Notes on a nanobody against a Massilia toxin domain

The target is the insecticide toxin TcdB middle/N-terminal domain-containing protein from unclassified Massilia, possibly one domain of the full protein.

Target sequence: MTLSAVRKPPTRYEGTLSNKRILMVLSQEGTTVEGAYAYMKQGAHDAPRWIDLSGTANAAGGVTLVEKFKDKVTGQFDGKIAGNIFSGTWRSPDGKSLEFTATAVGAADNLRIVARVASTGGDTKLKGLDIYRDQKLTQSIPADANIFTSLSNLHYDNRDLNFDGYPDLAVPVENGEQLYWLYDQAQHRYVDAPASLRDINVTHTRYSTDEIYEEYSGGSKYKGMNVYKYTDGKYCLIEENMVSGDPEKAKISKKKYPVSQCKAKED

Starting nanobody, numbered sequentially along the chain: QVQLQESGGGLVQAGGSLRLSCAVSGIRVSRNNMYWYRQAPGKQRELVAIITKHGNTEYADSAKGRFTISRDNTKNTVYLQMDNLKPEDTAVYYCNAFNRAGNYWGQGTQVTVSS

In silico complex, binder last:
Amino acid sequence: MTLSAVRKPPTRYEGTLSNKRILMVLSQEGTTVEGAYAYMKQGAHDAPRWIDLSGTANAAGGVTLVEKFKDKVTGQFDGKIAGNIFSGTWRSPDGKSLEFTATAVGAADNLRIVARVASTGGDTKLKGLDIYRDQKLTQSIPADANIFTSLSNLHYDNRDLNFDGYPDLAVPVENGEQLYWLYDQAQHRYVDAPASLRDINVTHTRYSTDEIYEEYSGGSKYKGMNVYKYTDGKYCLIEENMVSGDPEKAKISKKKYPVSQCKAKED
Amino acid sequence: QVQLQESGGGLVQAGGSLRLSCAVSGIRVSRNNMYWYRQAPGKQRELVAIITKHGNTEYADSAKGRFTISRDNTKNTVYLQMDNLKPEDTAVYYCNAFNRAGNYWGQGTQVTVSS
């Protein structure tokens, strides 16, 4: 059973802005483009320090991306994607202008994920995932989870969950839960998610802060949010909202935790 | 399907204790905030206690110091230990959880505290 992706995988670009090396990851849906970029520095152990990008693309491959830091516009990319090359001009709000060029890299292209399932009397279990790249089986991943949806609705999400610029793997299973695997670029394979991620129902992410978000709702009036910061291989709880399920009104109480405490489930 | 099933209610004299249980299936108590509510006849349903997926607890003012919410992730079960019970604690007690997929309630268990 081939899984459908929830979103197009982000495209990884490597190149330069003026004389500095950059890494950029961009996802496009329709005319909307979202992603981030970072300067690539010496010291290969440092995680990227991402700067958020958002903007638009047109049918001719013209792309405009607004750069934001601390919610302020700090620059804009105006360029064109032609084939594997994204190039153009970066401008600061005060008119400084720099040239950039970047080339698409990485192998998210031709990824095919095939679920191994066992079905009995309308109940379906996920037994594993077979990972194909360029039609070649490169990995088989064991799993054991119940699936509520039909096989035709089984899908995966390819968000970057550890903010290393490579898409990871999330597979929704029973009752709003998800299974996770992280892509390890050095091994060229998916690895098990750390315990600190396994119990989080990730709803969205933010590159510039290395945060993942768990939004939950008991109805249209209620929204709770847990916020976790990725640091040193762990997903540390930094904000916990407690939401009353009271059908007539919701109360939200908030607790914050310093990253230095790293409240996280251990392996 | 998700099911929450309360047990452990009953009749108890004032000053006594009861332990309520909520057996959960279809969702994991380790991944969800879990709640106890109660509703006395003719009154609005009110929050009693919360245990978050991270193990943090909060209590309504009427329950503080007398009630303790806890859970056992291995048994997928939530508990409400109720001590020093008062006639005002007489109500149907409900277990609750909600997430992106739904808002889930048990059928309730009756607690009656006689003077």
């Amino acid at each position: 059973m081939t899984l459908s992706a929830v979103r197009k995988p982000p495209t990884r670009y490597e190149g330069t802005l003026s004389n500095k090396r950059i890494l950029m990851v961009l996802s496009q849906e329709g005319t909307t483009v979202e992603g981030a970029y970072a300067y690539m520095k010496q010291g290969a152990h440092d995680a990227p320090r991402w700067i958020d990008l958002s903007g638009t693309a047109n049918a001719a491959g013209g792309v405009t991306l607004v750069e934001k830091f601390k919610d302020k516009v700090t620059g804009q990319f105006d360029g064109k994607i032609a084939g594997n090359i994204f190039s153009g001009t970066w401008r600061s709000p005060d008119g400084k202008s720099l040239e950039f060029t970047a080339t698409a890299v990485g192998a998210a292209d031709n990824l095919r994920i095939v679920a191994r399932v066992a079905s009995t009397g309308g109940d379906t279990k996920l037994k594993g995932l077979d990972i194909y790249r360029d039609q070649k089986l490169t990995q088989s991943i064991p799993a054991d989870a119940n699936i509520f949806t039909s096989l035709s609705n089984l899908h995966y999400d390819n968000r970057d969950l550890n903010f290393d610029g490579y898409p990871d793997l999330a597979v929704p299973v029973e009752n709003g839960e998800q299974l996770y695997w992280l892509y390890d670029q050095a091994q060229h394979r998916y690895v098990d998610a750390p315990a600190s991620l396994r119990d989080i129902n990730v709803t969205h992410t933010r590159y510039s802060t290395d945060e993942i978000y768990e939004e939950y709702s008991g109805g249209s009036k209620y929204k709770g949010m847990n916020v976790y910061k990725y640091t040193d291989g762990k997903y540390c709880l930094i904000e916990e909202n407690m939401v009353s399920g009271d059908p007539e009104k919701a109360k939200i109480s908030k607790k914050k935790y310093p990253v230095s405490q790293c409240k996280a489930k251990e392996d | 399907q998700v099911q929450l099933q309360e047990s452990g209610g009953g009749l108890v004299q004032a000053g006594g204790s009861l332990r309520l249980s909520c057996a959960v299936s279809g969702i994991r108590v380790s991944r969800n905030n879990m709640y106890w509510y109660r509703q006395a006849p003719g009154k609005q349903r009110e929050l009693v206690a919360i245990i978050t997926k991270h193990g943090n607890t909060e209590y309504a003012d009427s329950a503080k110091g007398r009630f303790t919410i806890s859970r056992d992730n291995t048994k997928n079960t939530v508990y409400l230990q109720m001590d020093n019970l008062k006639p005002e604690d007489t109500a149907v007690y409900y277990c609750n959880a909600f997430n992106r997929a739904g808002n889930y309630w048990g059928q309730g268990t009756q607690v009656t505290v006689s003077s």

The structures and binding outcomes described here all come from computer models, and none has been measured.

The first design makes one substitution in CDR1, N to F at position 33. It scores far below the starting nanobody, which remains the template. The binder's N33 forms a hydrogen bond with the target's Y216. F33 has no confidently modelled position, so its contacts cannot be read. A likely reason for the drop is that phenylalanine's side chain cannot form a hydrogen bond.

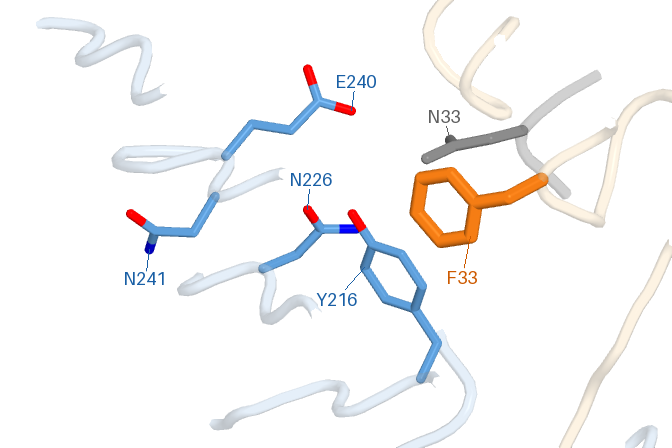
N to F at position 33, with the old side chain in gray, the new one in orange and target residues including Y216 and E240 in blue. Throughout, dashed lines are the polar contacts of just the one model drawn; the text goes by what most predictions agree on, which may be fewer bonds.

The next design combines three substitutions: G to R at position 26 in CDR1, H to F at position 54 in CDR2, and R to K at position 100 in CDR3. Its predicted affinity is essentially unchanged, and the template stays as it was. R26 adds salt bridges to the target's D123 and E174 while its backbone still hydrogen-bonds to N175. F54 keeps H54's contact with Y228 and L237 and reaches K263, but gives up hydrogen bonds to Y228 and E240. K100 rests against G176, where R100 made only slight contacts. Gains and losses may cancel here, though the three effects cannot be separated.

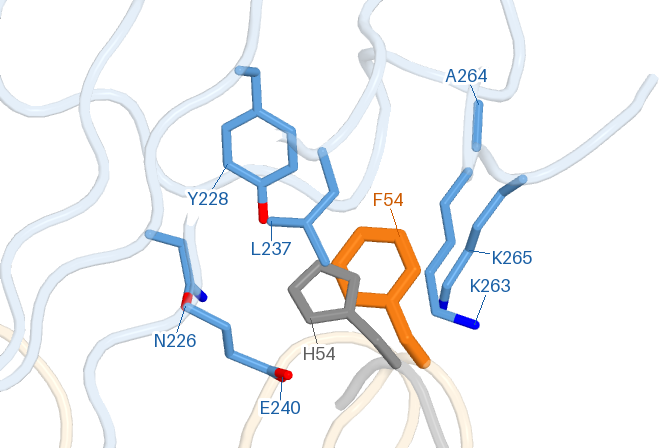
H to F at position 54, shown with target residues Y228, L237, E240 and K263.

I to Y at position 27, in CDR1, is favored by the calculation, and this design becomes the new template. The direct contacts do not explain why: I27 only grazes N175 and E177, and Y27 has no steady contact with the target at all. The visible changes are in CDR2, where I50 and E58 now both touch the target's I252. The benefit may therefore be indirect.

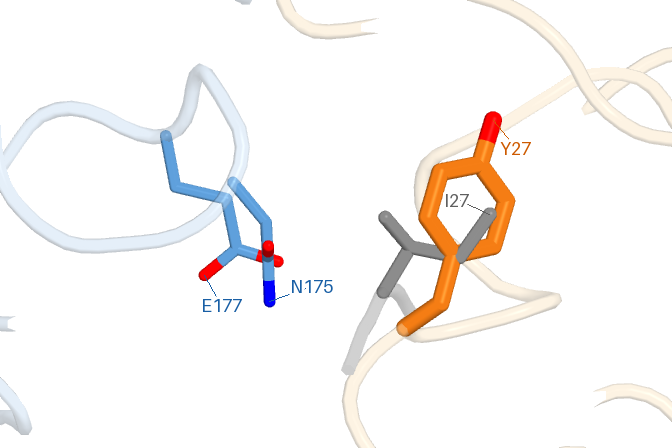
I to Y at position 27, shown with target residues N175 and E177.

With Y27 in place, the next design changes T to F at position 52 in CDR2. It is strongly disfavored by the calculation, and the template is kept. T52 hydrogen-bonds to the target's E240 and lies against E240 and M242. F52 lies against Y216 and M242 instead, and the hydrogen bond is gone. Nearby, N33 loses its hydrogen bond to Y216, and Y35 loses its contacts with V243 and S244. Phenylalanine is probably too large here, as well as unable to replace the lost hydrogen bond.

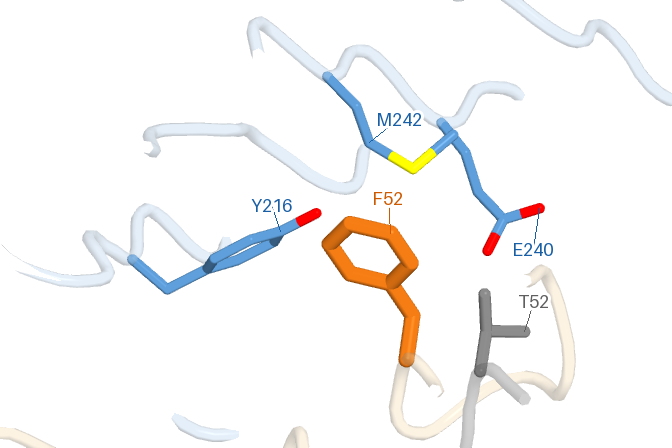
T to F at position 52, shown with target residues Y216, E240 and M242.

Y to S at position 104, near the end of CDR3, scores below the template, which does not change. Neither Y104 nor S104 has a steady contact with the target, so the direct contacts offer no explanation. Other binder residues do lose some: Y37 no longer touches D246, and I50 and E58 no longer touch I252. The tyrosine may help the binder hold its shape, but that is only an inference.

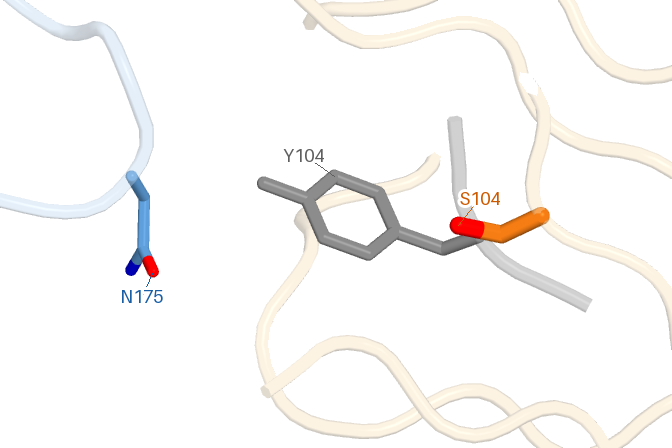
Y to S at position 104, shown with target residue N175.

A to R at position 101, in CDR3, is computed to be unfavorable, so A101 stays in the template. A101 rests against the target's N175. R101 keeps that contact and adds F148 and G176, yet I50 and E58 lose I252. Extra contact does not help in this case, perhaps because the long, charged side chain finds no acidic partner.

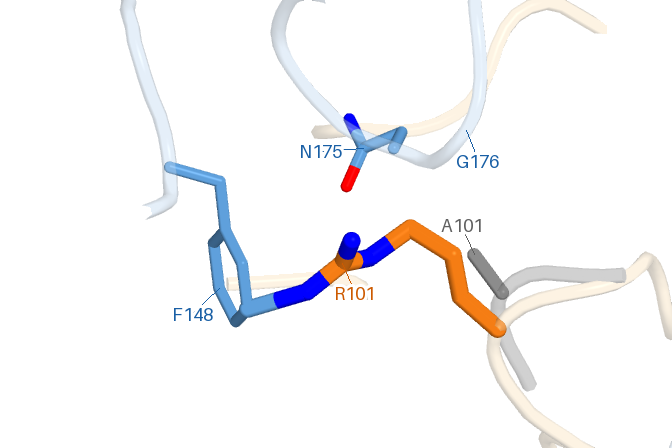
A to R at position 101, shown with target residues F148, N175 and G176.

The next design makes a conservative substitution in CDR2, I to L at position 50. Predicted affinity decreases, and the template is retained. Both side chains touch the target's M242, but only I50 also reaches I252. With L50, H54 loses its hydrogen bond to E240 and its contact with N226, and E58 loses I252. Since both residues are greasy and similar in size, the difference probably lies in their shape.

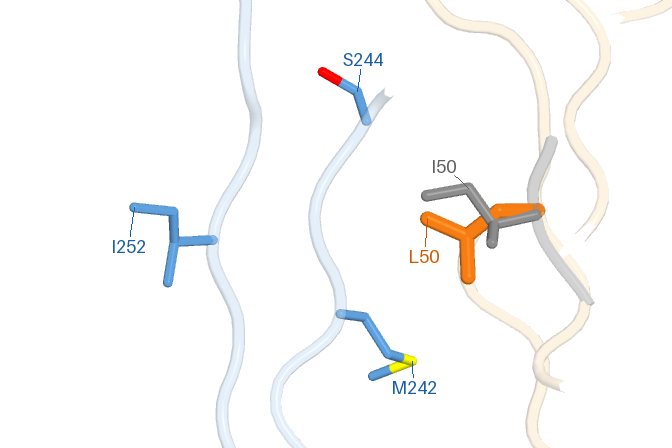
I to L at position 50, shown with target residues M242, S244 and I252.

Three substitutions come together next: G to D at position 26, K to I at position 53 in CDR2, and R to L at position 100. The design scores far below the template and is set aside. None of the new residues has a confidently modelled position. In the template, K53 forms a salt bridge with the target's E214, and its side chain hydrogen-bonds to the backbone of D199. Isoleucine can do neither, which may account for part of the drop, but this design cannot isolate its share.

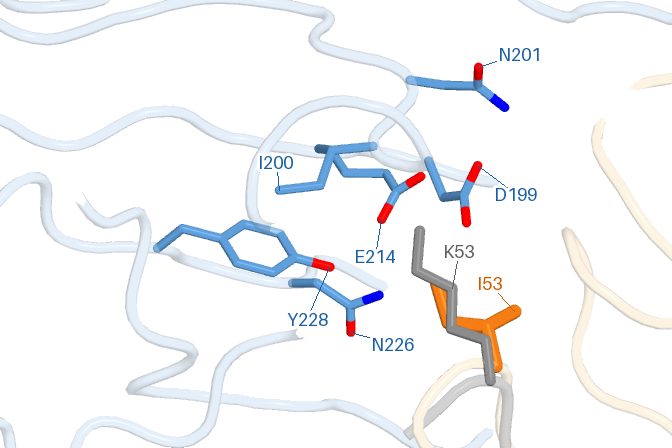
K to I at position 53, shown with target residues D199, E214 and Y228.

Another triple changes S to K at position 30 in CDR1, with N to E at position 99 and Y to H at position 104 in CDR3. It is disfavored by the calculation, and the template carries on unchanged. K30 only grazes D199 and K265. E99 gains a backbone-to-backbone hydrogen bond with G218, and F98 gains contact with S220. H104, like Y104, has no steady contact with the target. I50 and E58 again lose I252. Losing Y104 may contribute, as it was also unfavorable to replace it with serine, but the three effects remain mixed.

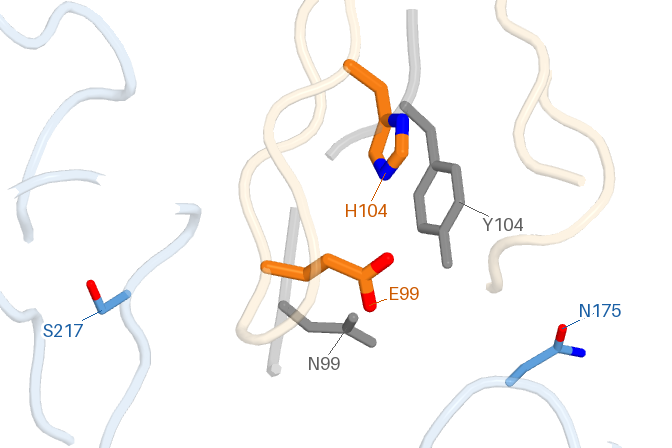
N to E at position 99 and Y to H at position 104, shown with target residues N175 and S217.

N to L at position 56, in CDR2, is computed to be highly unfavorable, and N56 stays. It hydrogen-bonds to the target's E240 and Y257. L56 instead lies against E240, M242 and K255, while contacts with I252 and Y216 disappear elsewhere. A greasy side chain that cannot hydrogen-bond is probably a poor match for these polar partners.

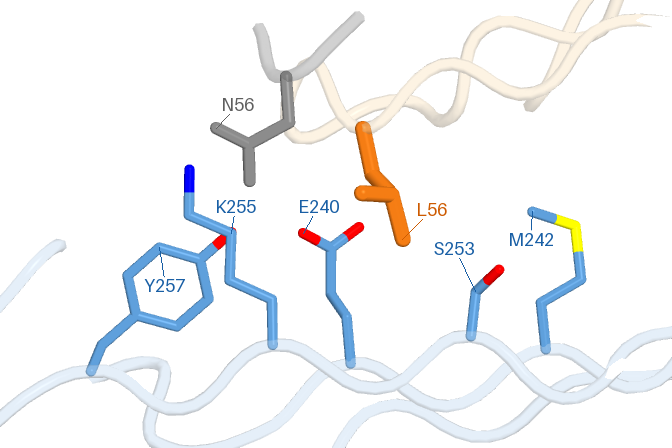
N to L at position 56, shown with target residues E240, M242, K255 and Y257.

Position 33 returns with N to L, and predicted affinity decreases sharply. The template is not updated. L33 does rest against Y216, and Y37, E58 and Y59 pick up new contacts, but the hydrogen bond from N33 to Y216 is gone, as are those from Y35 and Y37 to the backbones of V243 and D246. As with F33, the likely problem is a side chain that cannot hydrogen-bond.

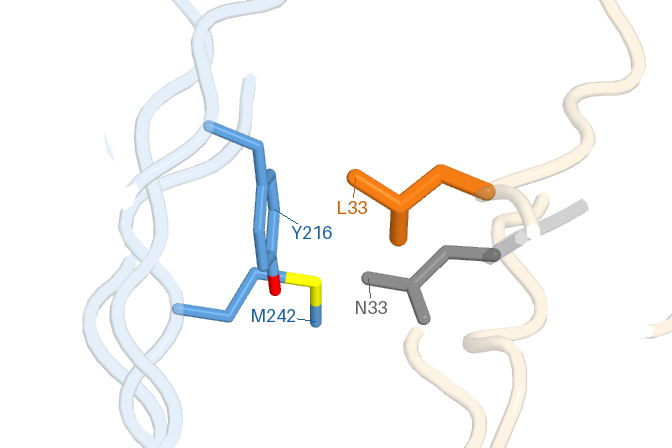
N to L at position 33, shown with target residues Y216 and M242.

K to Y at position 53 tests that site alone. The design scores far below the template, so K53 is kept. Y53 has no confidently modelled position, while K53 has its salt bridge to E214 and its hydrogen bond to the backbone of D199. The plainest inference is that tyrosine lacks the positive charge that E214 attracts.

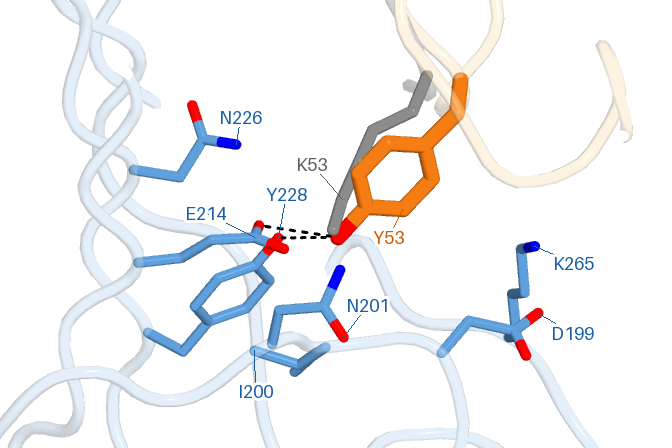
K to Y at position 53, shown with target residues D199, E214 and Y228.

The next design joins G to K at position 26 with F to T at position 98 and N to K at position 99, both in CDR3. It scores below the template, which stays in use. K26 keeps the backbone hydrogen bond to N175, and K99 gains a salt bridge with E177. T98, however, only grazes S217, where F98 covers Y216, S217, G218, V243 and S244. The whole binding pose also shifts. Losing the broad aromatic surface of F98 may outweigh the new charge pair, though the substitutions are not separated.

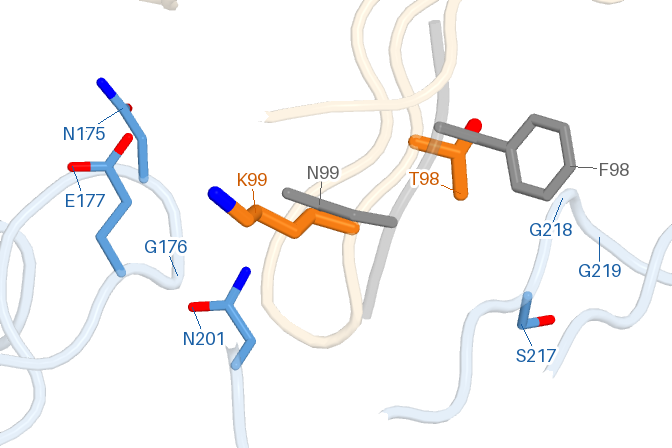
F to T at position 98 and N to K at position 99, shown with target residues N175, E177, S217 and G218.

K to R at position 53, R to L at position 100 and Y to L at position 104 are tried together. The combination is strongly disfavored by the calculation, and the template survives. R53 keeps both the salt bridge to E214 and the hydrogen bond to the backbone of D199. L100 rests against Y216, and L104 has no steady contact. I50 and E58 lose I252. These contacts do not account for so large a drop, and the design does not show which substitution causes it.

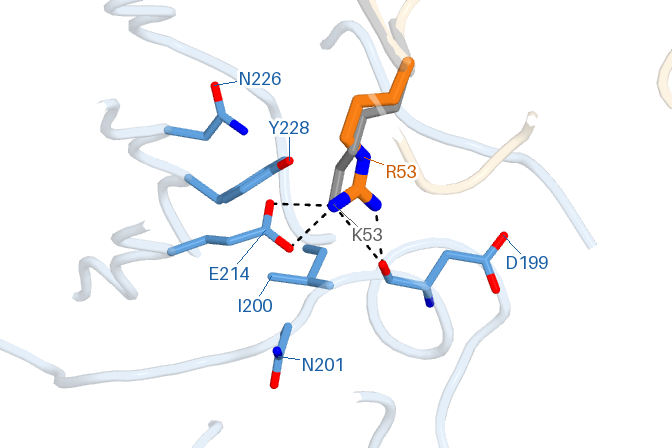
K to R at position 53, shown with target residues D199, E214 and Y228.

Another triple pairs two CDR2 substitutions, H to Y at position 54 and E to I at position 58, with N to D at position 103 in CDR3. It scores far above the template and replaces it. Y54 keeps a hydrogen bond to Y228 and lies against Y228, L237, K263 and K265, though H54's hydrogen bond to E240 is lost. I58 gives up a salt bridge with K255 and rests against M242 and S253. D103 forms a salt bridge with K221, where N103 hydrogen-bonded to the backbone of G218. The pose shifts too: N33 now lies against Y216 without the hydrogen bond, and Y35 reaches K223 and M242. The new pairing of opposite charges at D103 may help, but credit cannot be divided among the three.

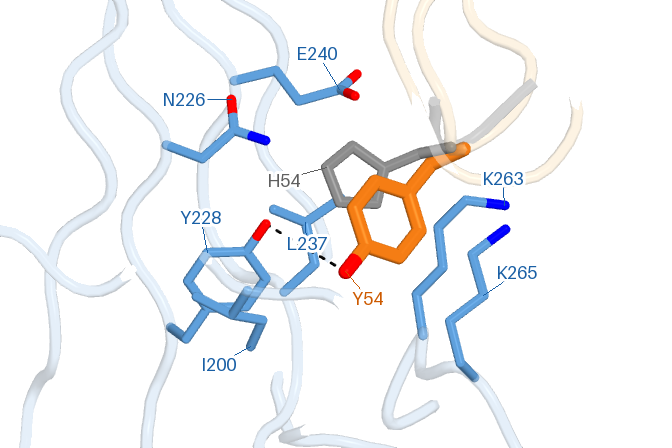
H to Y at position 54, shown with target residues Y228, L237, E240, K263 and K265.

That design is the best overall, and its predicted affinity is far above that of the starting nanobody. It carries Y27, Y54, I58 and D103.

Final sequence: QVQLQESGGGLVQAGGSLRLSCAVSGYRVSRNNMYWYRQAPGKQRELVAIITKYGNTIYADSAKGRFTISRDNTKNTVYLQMDNLKPEDTAVYYCNAFNRAGDYWGQGTQVTVSS

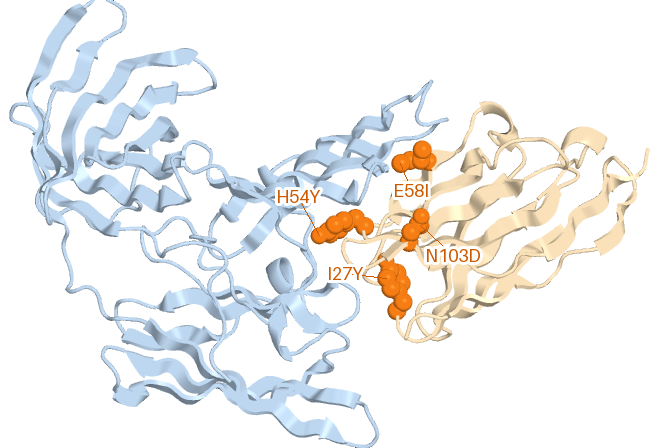
The whole final complex, with the target in pale blue, the binder in pale orange and the side chains that differ from the start as orange spheres.

What does this target want from a binder? The predictions favor polar side chains that meet its polar and charged surface. In CDR2, T52 and N56 both hydrogen-bond to E240, and large or greasy replacements there are strongly disfavored. Position 53 wants a lysine that pairs with E214: uncharged tyrosine fails alone, and arginine appears only in a poor combination, so its own effect is unknown. Position 33 favors asparagine over phenylalanine or leucine, even though the final pose no longer shows its hydrogen bond to Y216.

Greasy and aromatic groups also have their places. I50 is preferred to leucine, and F98 appears worth keeping, though its loss was tested only alongside other changes. Y54 and I58 belong to the best combination, as does D103, whose acid faces K221, but none of them has been tested alone. Y27 is favored on its own, without a clear contact to explain it.

The predictions advise against a long, charged side chain at position 101, where a small alanine does better. They also favor keeping Y104, although it has no steady contact with the target: serine alone is unfavorable there, and histidine and leucine appear only in combinations that score poorly.